The target was an HTH arsR-type domain-containing protein from unclassified Elusimicrobiota.

Target sequence: MQYERIFKALSDKTRLRILYVLLKAGKALCICEIMDALQLAHYNISRHMKDLKVTGLVNEKRVGKFIFYALDDSGNRFIKDIIKAVDSIPGNDFRDDMGRLKKRLSLREDNKCVIGILKNGISK

Starting nanobody sequence: QVQLVESGGALVQPGGSLRLSCAASGFTIRIATVRWYRQAPGKEREWVAGMIGSSSSASYEDSVKGRFTISRDDARNTVYLQMNSLKPEDTAVYYCNVEYWEEYWGQGTQVTVSS

The predicted pose of the binder on its target:
């Protein structure tokens, strides 16, 4: 276990924002939803996700044309404790991200991710 | 493979209480969204209660608010629905629903409230 790499991953504000929205959503998010929540481009989210995946904090799954991400709470005790620490962060620091996430999630059709081009091309 | 198994459904008299359980396997529910739905004969399935992610706060459909309590036991990987002050209109098949990568459903457990 490379514990210092996990703490280094958490010390980046964007990666912390990603972890927070994944945790509070309580479900896997597609990349377009994370992009809309954080207002960041695809390449930016993808780069940070690669770093988070190497730590074992997040997993990805491809479903059709969508890439989904979720926290990995099935890991060892240390990973579970890290997730608990993120869960304890007061919500006001991420209020805007969560507001945008909530709005984006309301666009799901039959509880499925809507393509990143929501008539107005949100994810291009 | 993810499996959800509900239990605890029974025949009870009006005013009685029941506790439903939903045991999850193949998946850890601690940070997932957990819900209960119910379907009465001849009606559409309706949402009853839910807890989003690791949150300890819960939401309820208006007709059950104050009578039903959703909870989870992460150590047992189990979701509960405590149902108090049961009424005949609560008669339904109750379904456990868990969302994480996908949406998962249990097979249902029958609750009958009758004199």
């Amino acid at each position: 276990m490379q514990y210092e790499r996990i703490f280094k991953a958490l010390s980046d504000k964007t990666r912390l924002r990603i972890l927070y929205v994944l945790l509070k959503a309580g479900k896997a998010l597609c990349i377009c939803e994370i992009m809309d929540a954080l207002q960041l481009a695809h390449y930016n989210i993808s780069r940070h996700m690669k770093d988070l995946k190497v730590t074992g904090l997040v997993n990805e799954k491809r479903v059709g044309k969508f890439i989904f991400y979720a926290l990995d709470d099935s890991g060892n005790r240390f990973i579970k404790d890290i997730i608990k620490a993120v869960d304890s962060i007061p919500g006001n620091d991420f209020r805007d991200d969560m507001g945008r996430l909530k709005k984006r999630l309301s666009l799901r059709e039959d509880n499925k991710c809507v393509i990143g081009i929501l008539k107005n091309g949100i994810s291009k | 493979q993810v499996q959800l198994v509900e239990s605890g459904g029974a025949l009870v008299q009006p005013g009685g209480s029941l506790r439903l359980s939903c045991a999850a396997s193949g998946f850890t529910i601690r940070i997932a969204t957990v819900r209960w739905y119910r379907q009465a004969p001849g009606k559409e399935r309706e949402w009853v209660a839910g807890m989003i992610g690791s949150s300890s706060s819960a939401s309820y459909e208006d007709s059950v608010k104050g009578r039903f309590t959703i909870s989870r036991d992460d150590a047992r990987n189990t979701v509960y629905l405590q149902m108090n002050s049961l009424k005949p209109e609560d008669t339904a098949v109750y379904y456990c629903n868990v969302e994480y990568w996908e949406e998962y459903w249990g097979q249902g457990t029958q609750v009958t409230v009758s004199s």

Every structure and binding outcome described here was predicted by computation rather than measured.

The first mutant carried p.Glu99Ser in the binder's CDR3 (numbered sequentially along the chain). Glu99 had formed salt bridges with target Lys27 and Arg108 and a hydrogen bond with Asn111. The change decreased predicted affinity, so the starting design remained the incumbent, the best design so far. Serine only grazed target Gly26 and Lys27, and the binder shifted, probably for want of the charge pairing.

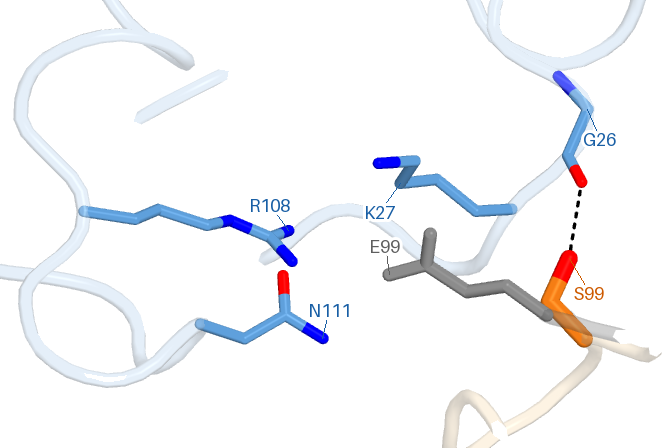
The p.Glu99Ser site, with the old side chain gray, the new one orange, and target Gly26, Lys27, Arg108 and Asn111 blue. Dashes in these pictures mark polar contacts in a single prediction; some don't hold up in repeat predictions, and the text doesn't count them.

The replacement p.Glu103Ser removed a CDR3 glutamate that just brushed target Asn111. For this mutant, predicted binding was about steady, and the incumbent was kept. Serine made equally little contact, suggesting that the position was peripheral.

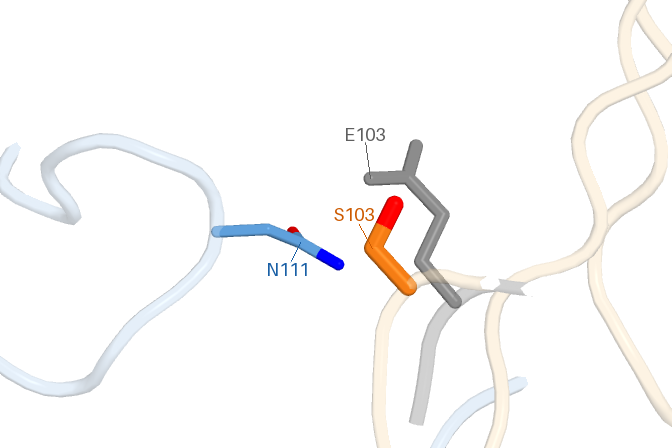
The p.Glu103Ser site beside target Asn111.

Next came p.Tyr100Arg in CDR3. Tyr100 had paired backbones with target Ala28, rested against Ala70 and hydrogen-bonded to the Leu71 backbone. Carrying arginine, the modelled complex appeared far less stable than the incumbent. No reliable binding arrangement emerged, so contacts could not explain the loss.

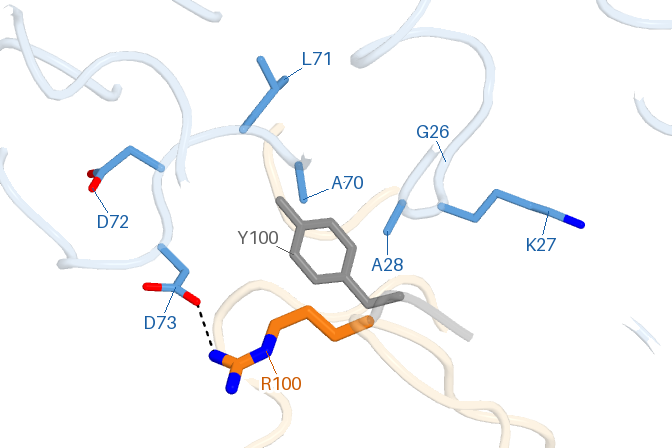
The p.Tyr100Arg site with target Ala28, Ala70 and Leu71.

In p.Trp101Asp, aspartate replaced a CDR3 tryptophan that lay across target Ala28 and the strand segments Asn59 to Lys61 and Phe68 to Ala70. Predicted affinity after this replacement was greatly reduced. The binder could not be placed with confidence, but a small, charged group was presumably a poor substitute for a broad aromatic surface.

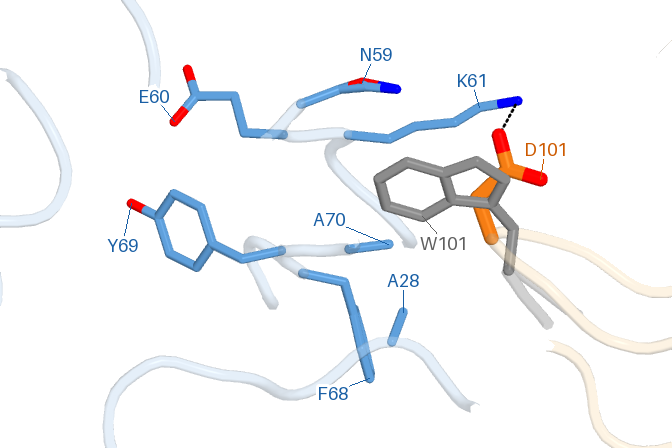
The p.Trp101Asp site with target Asn59, Lys61, Phe68 and Ala70.

In CDR1, p.Arg30Trp replaced an arginine that formed a salt bridge with target Asp73. As far as predicted binding went, it was beneficial, and this mutant became the incumbent. Tryptophan settled against Lys80 and Ile83 on a target helix. Burying nonpolar surface there apparently outweighed the loss of both that salt bridge and another between binder Glu102 and target Lys61.

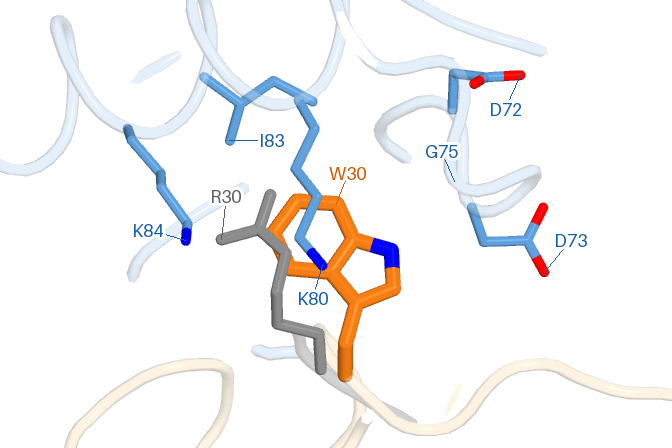
The p.Arg30Trp site with target Asp73, Lys80 and Ile83.

The replacement p.Trp101Phe exchanged the tryptophan lying on the target strands for another aromatic residue. Relative to the incumbent, it made the predicted interaction weaker and was discarded. Phenylalanine reached the same target residues, and binder Glu102 regained its bridge to target Lys61. The contacts alone therefore gave no explanation, although the smaller ring may have covered the patch less fully.

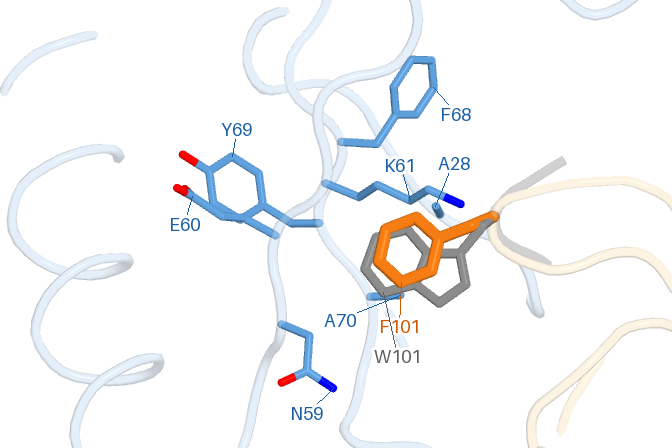
The p.Trp101Phe site with target Ala28, Lys61 and Phe68.

The mutant p.Thr33Leu altered a CDR1 threonine that hydrogen-bonded to the backbone of target Gly26 through both its own backbone and its side chain. Within the binder, this change decreased predicted affinity. Leucine kept the backbone bond and leaned on the glycine, but this contact seemingly did not make up for the missing hydroxyl.

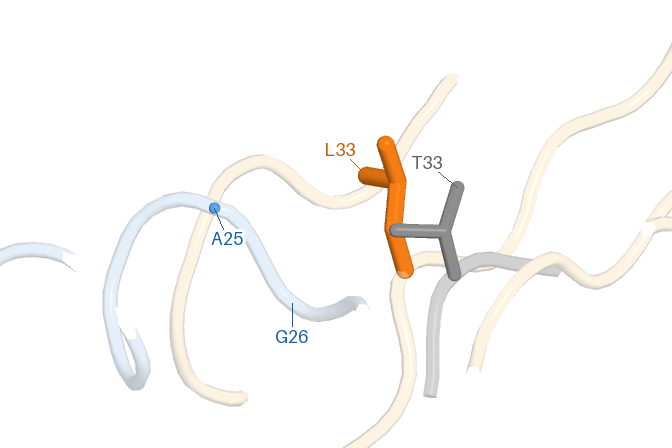
The p.Thr33Leu site with target Ala25 and Gly26.

Also in CDR1, p.Ile31Leu changed a residue lying against target Leu71 and Asp73. For this mutant, predicted binding was higher, and Leu31 joined Trp30 in the incumbent. Leucine retained contact with target Leu71 and reached Ile83. Because the two side chains are isomers, the gain probably came from a branching pattern better fitted to this nonpolar patch.

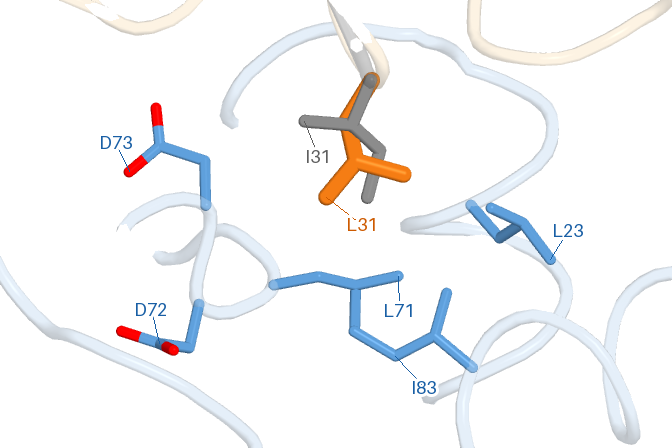
The p.Ile31Leu site with target Leu71, Asp73 and Ile83.

The replacement p.Tyr100Leu removed a ring that now touched target Gly26, Lys27 and Ala70 and bonded through its hydroxyl to the Leu71 backbone. Carrying leucine, the modelled complex appeared less stable than the incumbent. Leucine preserved the pairing with target Ala28 and contact with Lys27 and Ala70. The likely costs were the lost hydroxyl bond and Gly26 contact, along with a broken bridge between binder Glu99 and target Arg108.

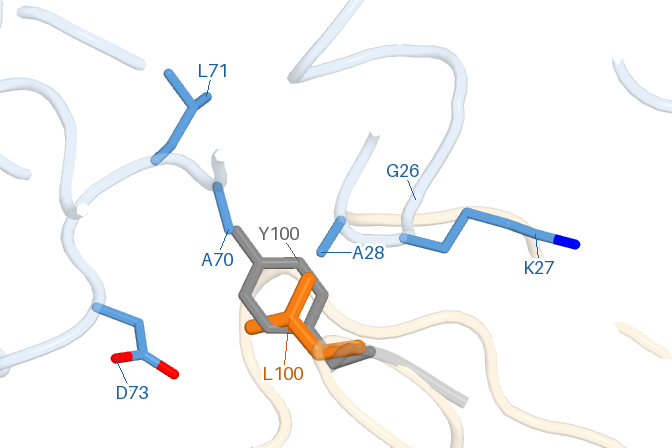
The p.Tyr100Leu site with target Lys27, Ala70 and Leu71.

In p.Ala32Met, methionine replaced a CDR1 alanine that scarcely reached target Gly26. Predicted affinity afterwards was essentially unchanged, and the incumbent stayed. Methionine lay against target Lys27, and the binder shifted, bringing its Thr28 to target Asp72 and Asp73. These gains may have been offset by the bonds lost from binder Thr33 to target Gly26 and from binder Glu99 to target Arg108.

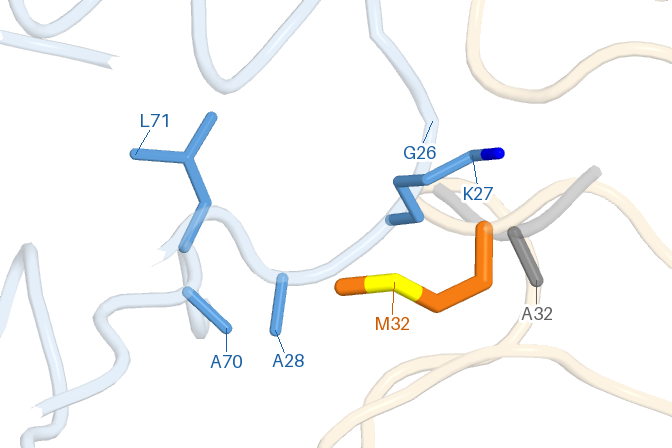
The p.Ala32Met site with target Gly26 and Lys27.

The mutant p.Leu31Phe placed a ring where leucine had met target Leu71 and Ile83. For predicted binding, this was strongly detrimental. Phenylalanine kept both contacts and added target Leu23, but binder Glu99 lost target Arg108 and binder Tyr100 lost target Gly26. The extra bulk may have disturbed the seating of CDR3.

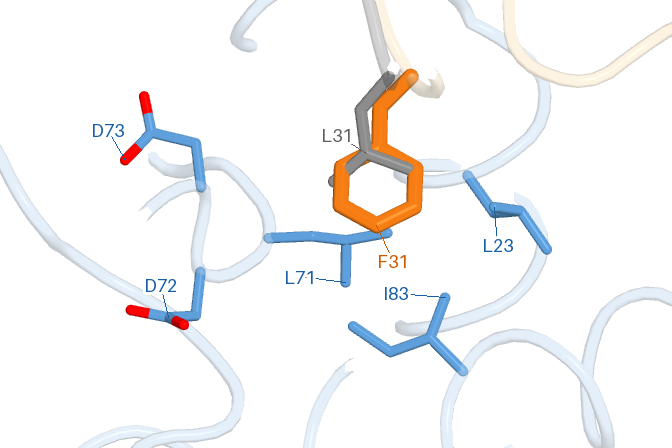
The p.Leu31Phe site with target Leu23, Leu71 and Ile83.

With p.Tyr100Thr, threonine replaced the tyrosine spanning target Gly26, Lys27, Ala70 and Leu71. Relative to the incumbent, it made the predicted interaction far weaker. Only the backbone pairing with target Ala28 survived at this position, suggesting that threonine was too short to supply even the packing that leucine had offered.

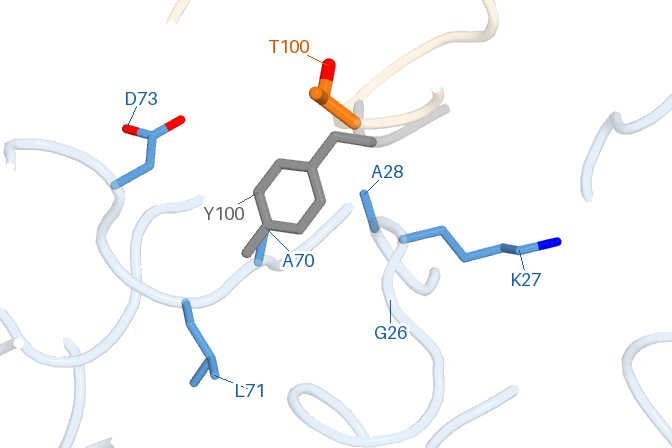
The p.Tyr100Thr site with target Ala28, Ala70 and Leu71.

The same tyrosine, with the same contacts, was exchanged in p.Tyr100Ser. This change sharply decreased the binder's predicted affinity. Serine likewise kept only the backbone bond to target Ala28, so a hydroxyl seemed of little use without the ring to position it.

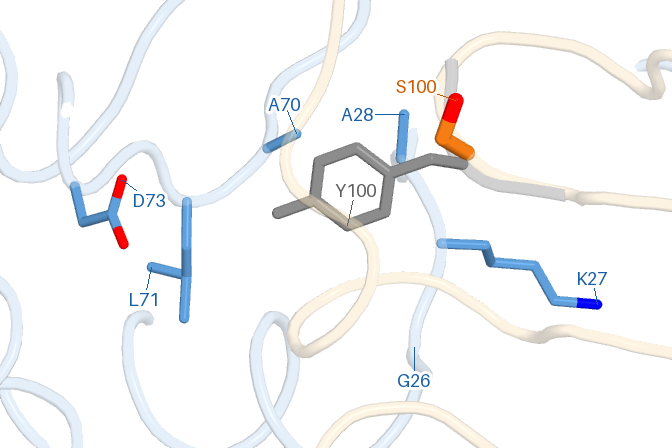
The p.Tyr100Ser site with target Ala28, Ala70 and Leu71.

The replacement p.Ala32Lys returned to the binder alanine that barely met target Gly26. For this mutant, predicted binding was higher, and Lys32 was carried forward with Trp30 and Leu31. Lysine formed a salt bridge with target Asp73, the former partner of binder Arg30. Pairing this acid again probably outweighed a lost contact between binder Trp30 and target Lys84.

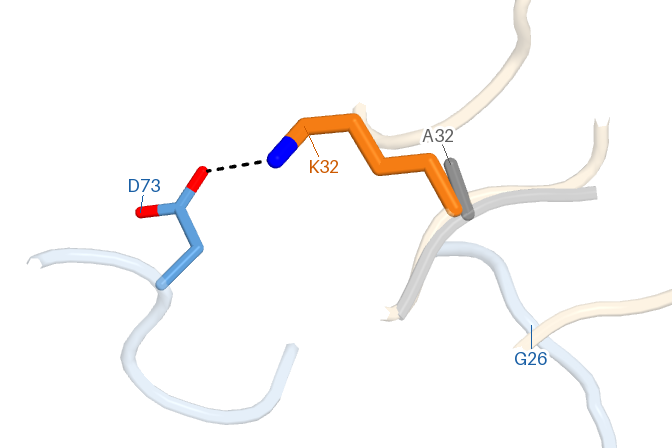
The p.Ala32Lys site with target Gly26 and Asp73.

On this incumbent, p.Tyr100Thr was repeated, the tyrosine now touching target Asp73 as well as its earlier partners. Carrying threonine, the modelled complex appeared far less stable than the incumbent. The new residue merely skimmed target Ala28, and binder Leu31 lost contact with target Asp73. The added salt bridge apparently could not stand in for the ring.

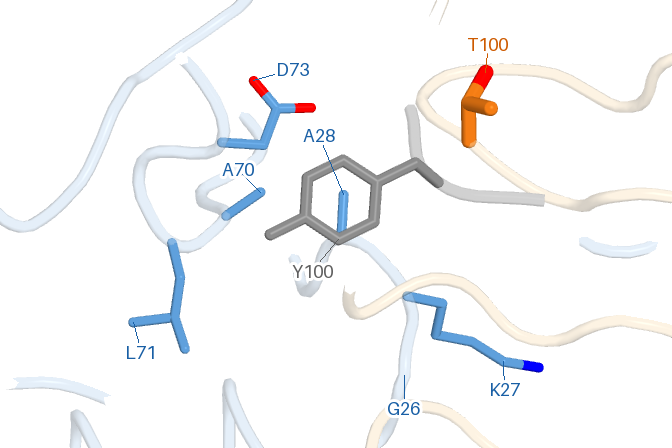
The p.Tyr100Thr site with target Ala28, Leu71 and Asp73.

The replacement p.Glu99Ser was also repeated, with the glutamate still engaging target Lys27, Arg108 and Asn111. Predicted affinity after the change was reduced. Serine made only glancing contact with target Gly26 and Asn111, again implying that this basic patch favored a longer, acidic side chain.

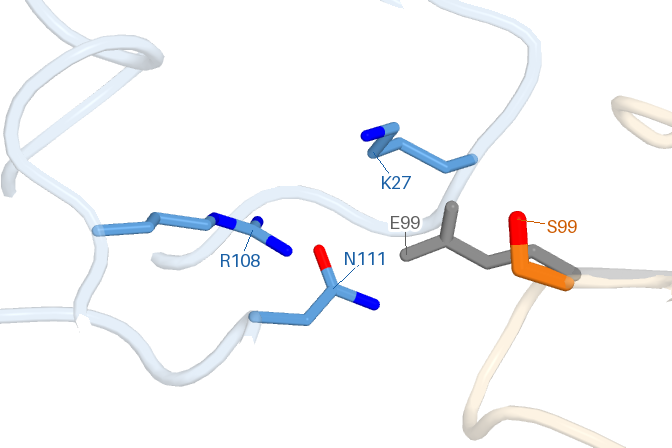
The p.Glu99Ser site with target Lys27, Arg108 and Asn111.

In p.Lys32Leu, leucine replaced the lysine paired with target Asp73. As far as predicted binding went, this was detrimental, and lysine was retained. Leucine lay against target Lys27, and binder Thr33 lost its side-chain bond to target Gly26, both as with methionine. New hydrogen bonds from binder Thr28 and Trp30 to target Asp73 seemingly failed to compensate for that bond and the salt bridge.

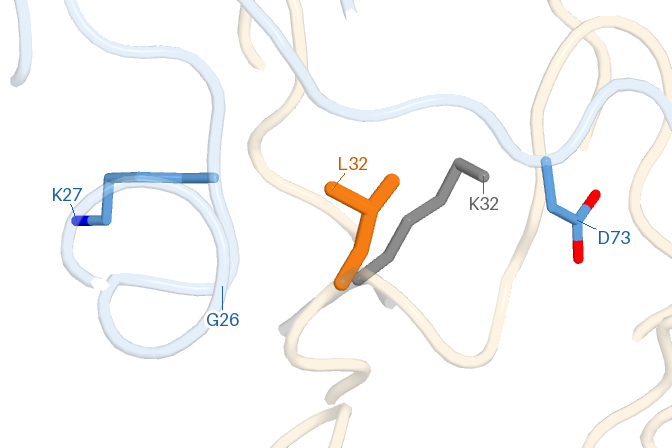
The p.Lys32Leu site with target Gly26, Lys27 and Asp73.

The best design overall combined p.Arg30Trp, p.Ile31Leu and p.Ala32Lys. Its interface was modelled with confidence, and it was predicted to bind far better than the starting nanobody.

Final sequence: QVQLVESGGALVQPGGSLRLSCAASGFTIWLKTVRWYRQAPGKEREWVAGMIGSSSSASYEDSVKGRFTISRDDARNTVYLQMNSLKPEDTAVYYCNVEYWEEYWGQGTQVTVSS

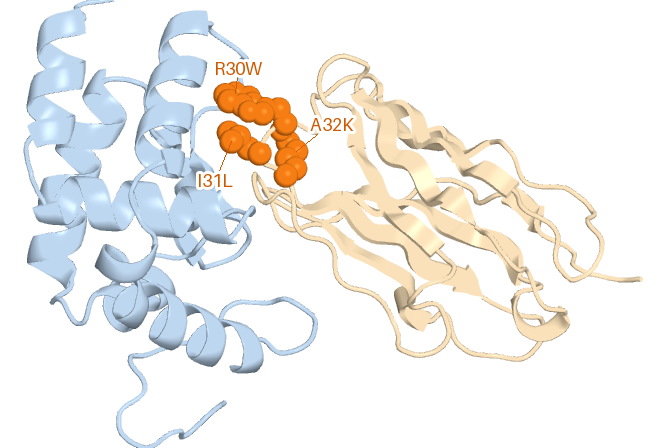
The whole final complex, with the target pale blue, the binder pale orange, and side chains differing from the start as orange spheres.

The predictions favored a binder anchored by three CDR3 residues: an acidic Glu99 facing target Lys27 and Arg108, Tyr100 supplying both a ring and a hydroxyl, and a broad Trp101 covering the target strands. In CDR1, they favored a large aromatic residue at 30 against the target helix, leucine at 31 near target Ile83, a positive charge at 32 for target Asp73, and threonine at 33 to bond with the backbone of target Gly26. Binder position 103 tolerated the loss of its charge. The choices most clearly disfavored were short side chains or arginine at 100, aspartate at 101 and phenylalanine at 31. Smaller predicted penalties followed serine at 99, phenylalanine at 101, and leucine in place of binder Lys32, Thr33 or Tyr100.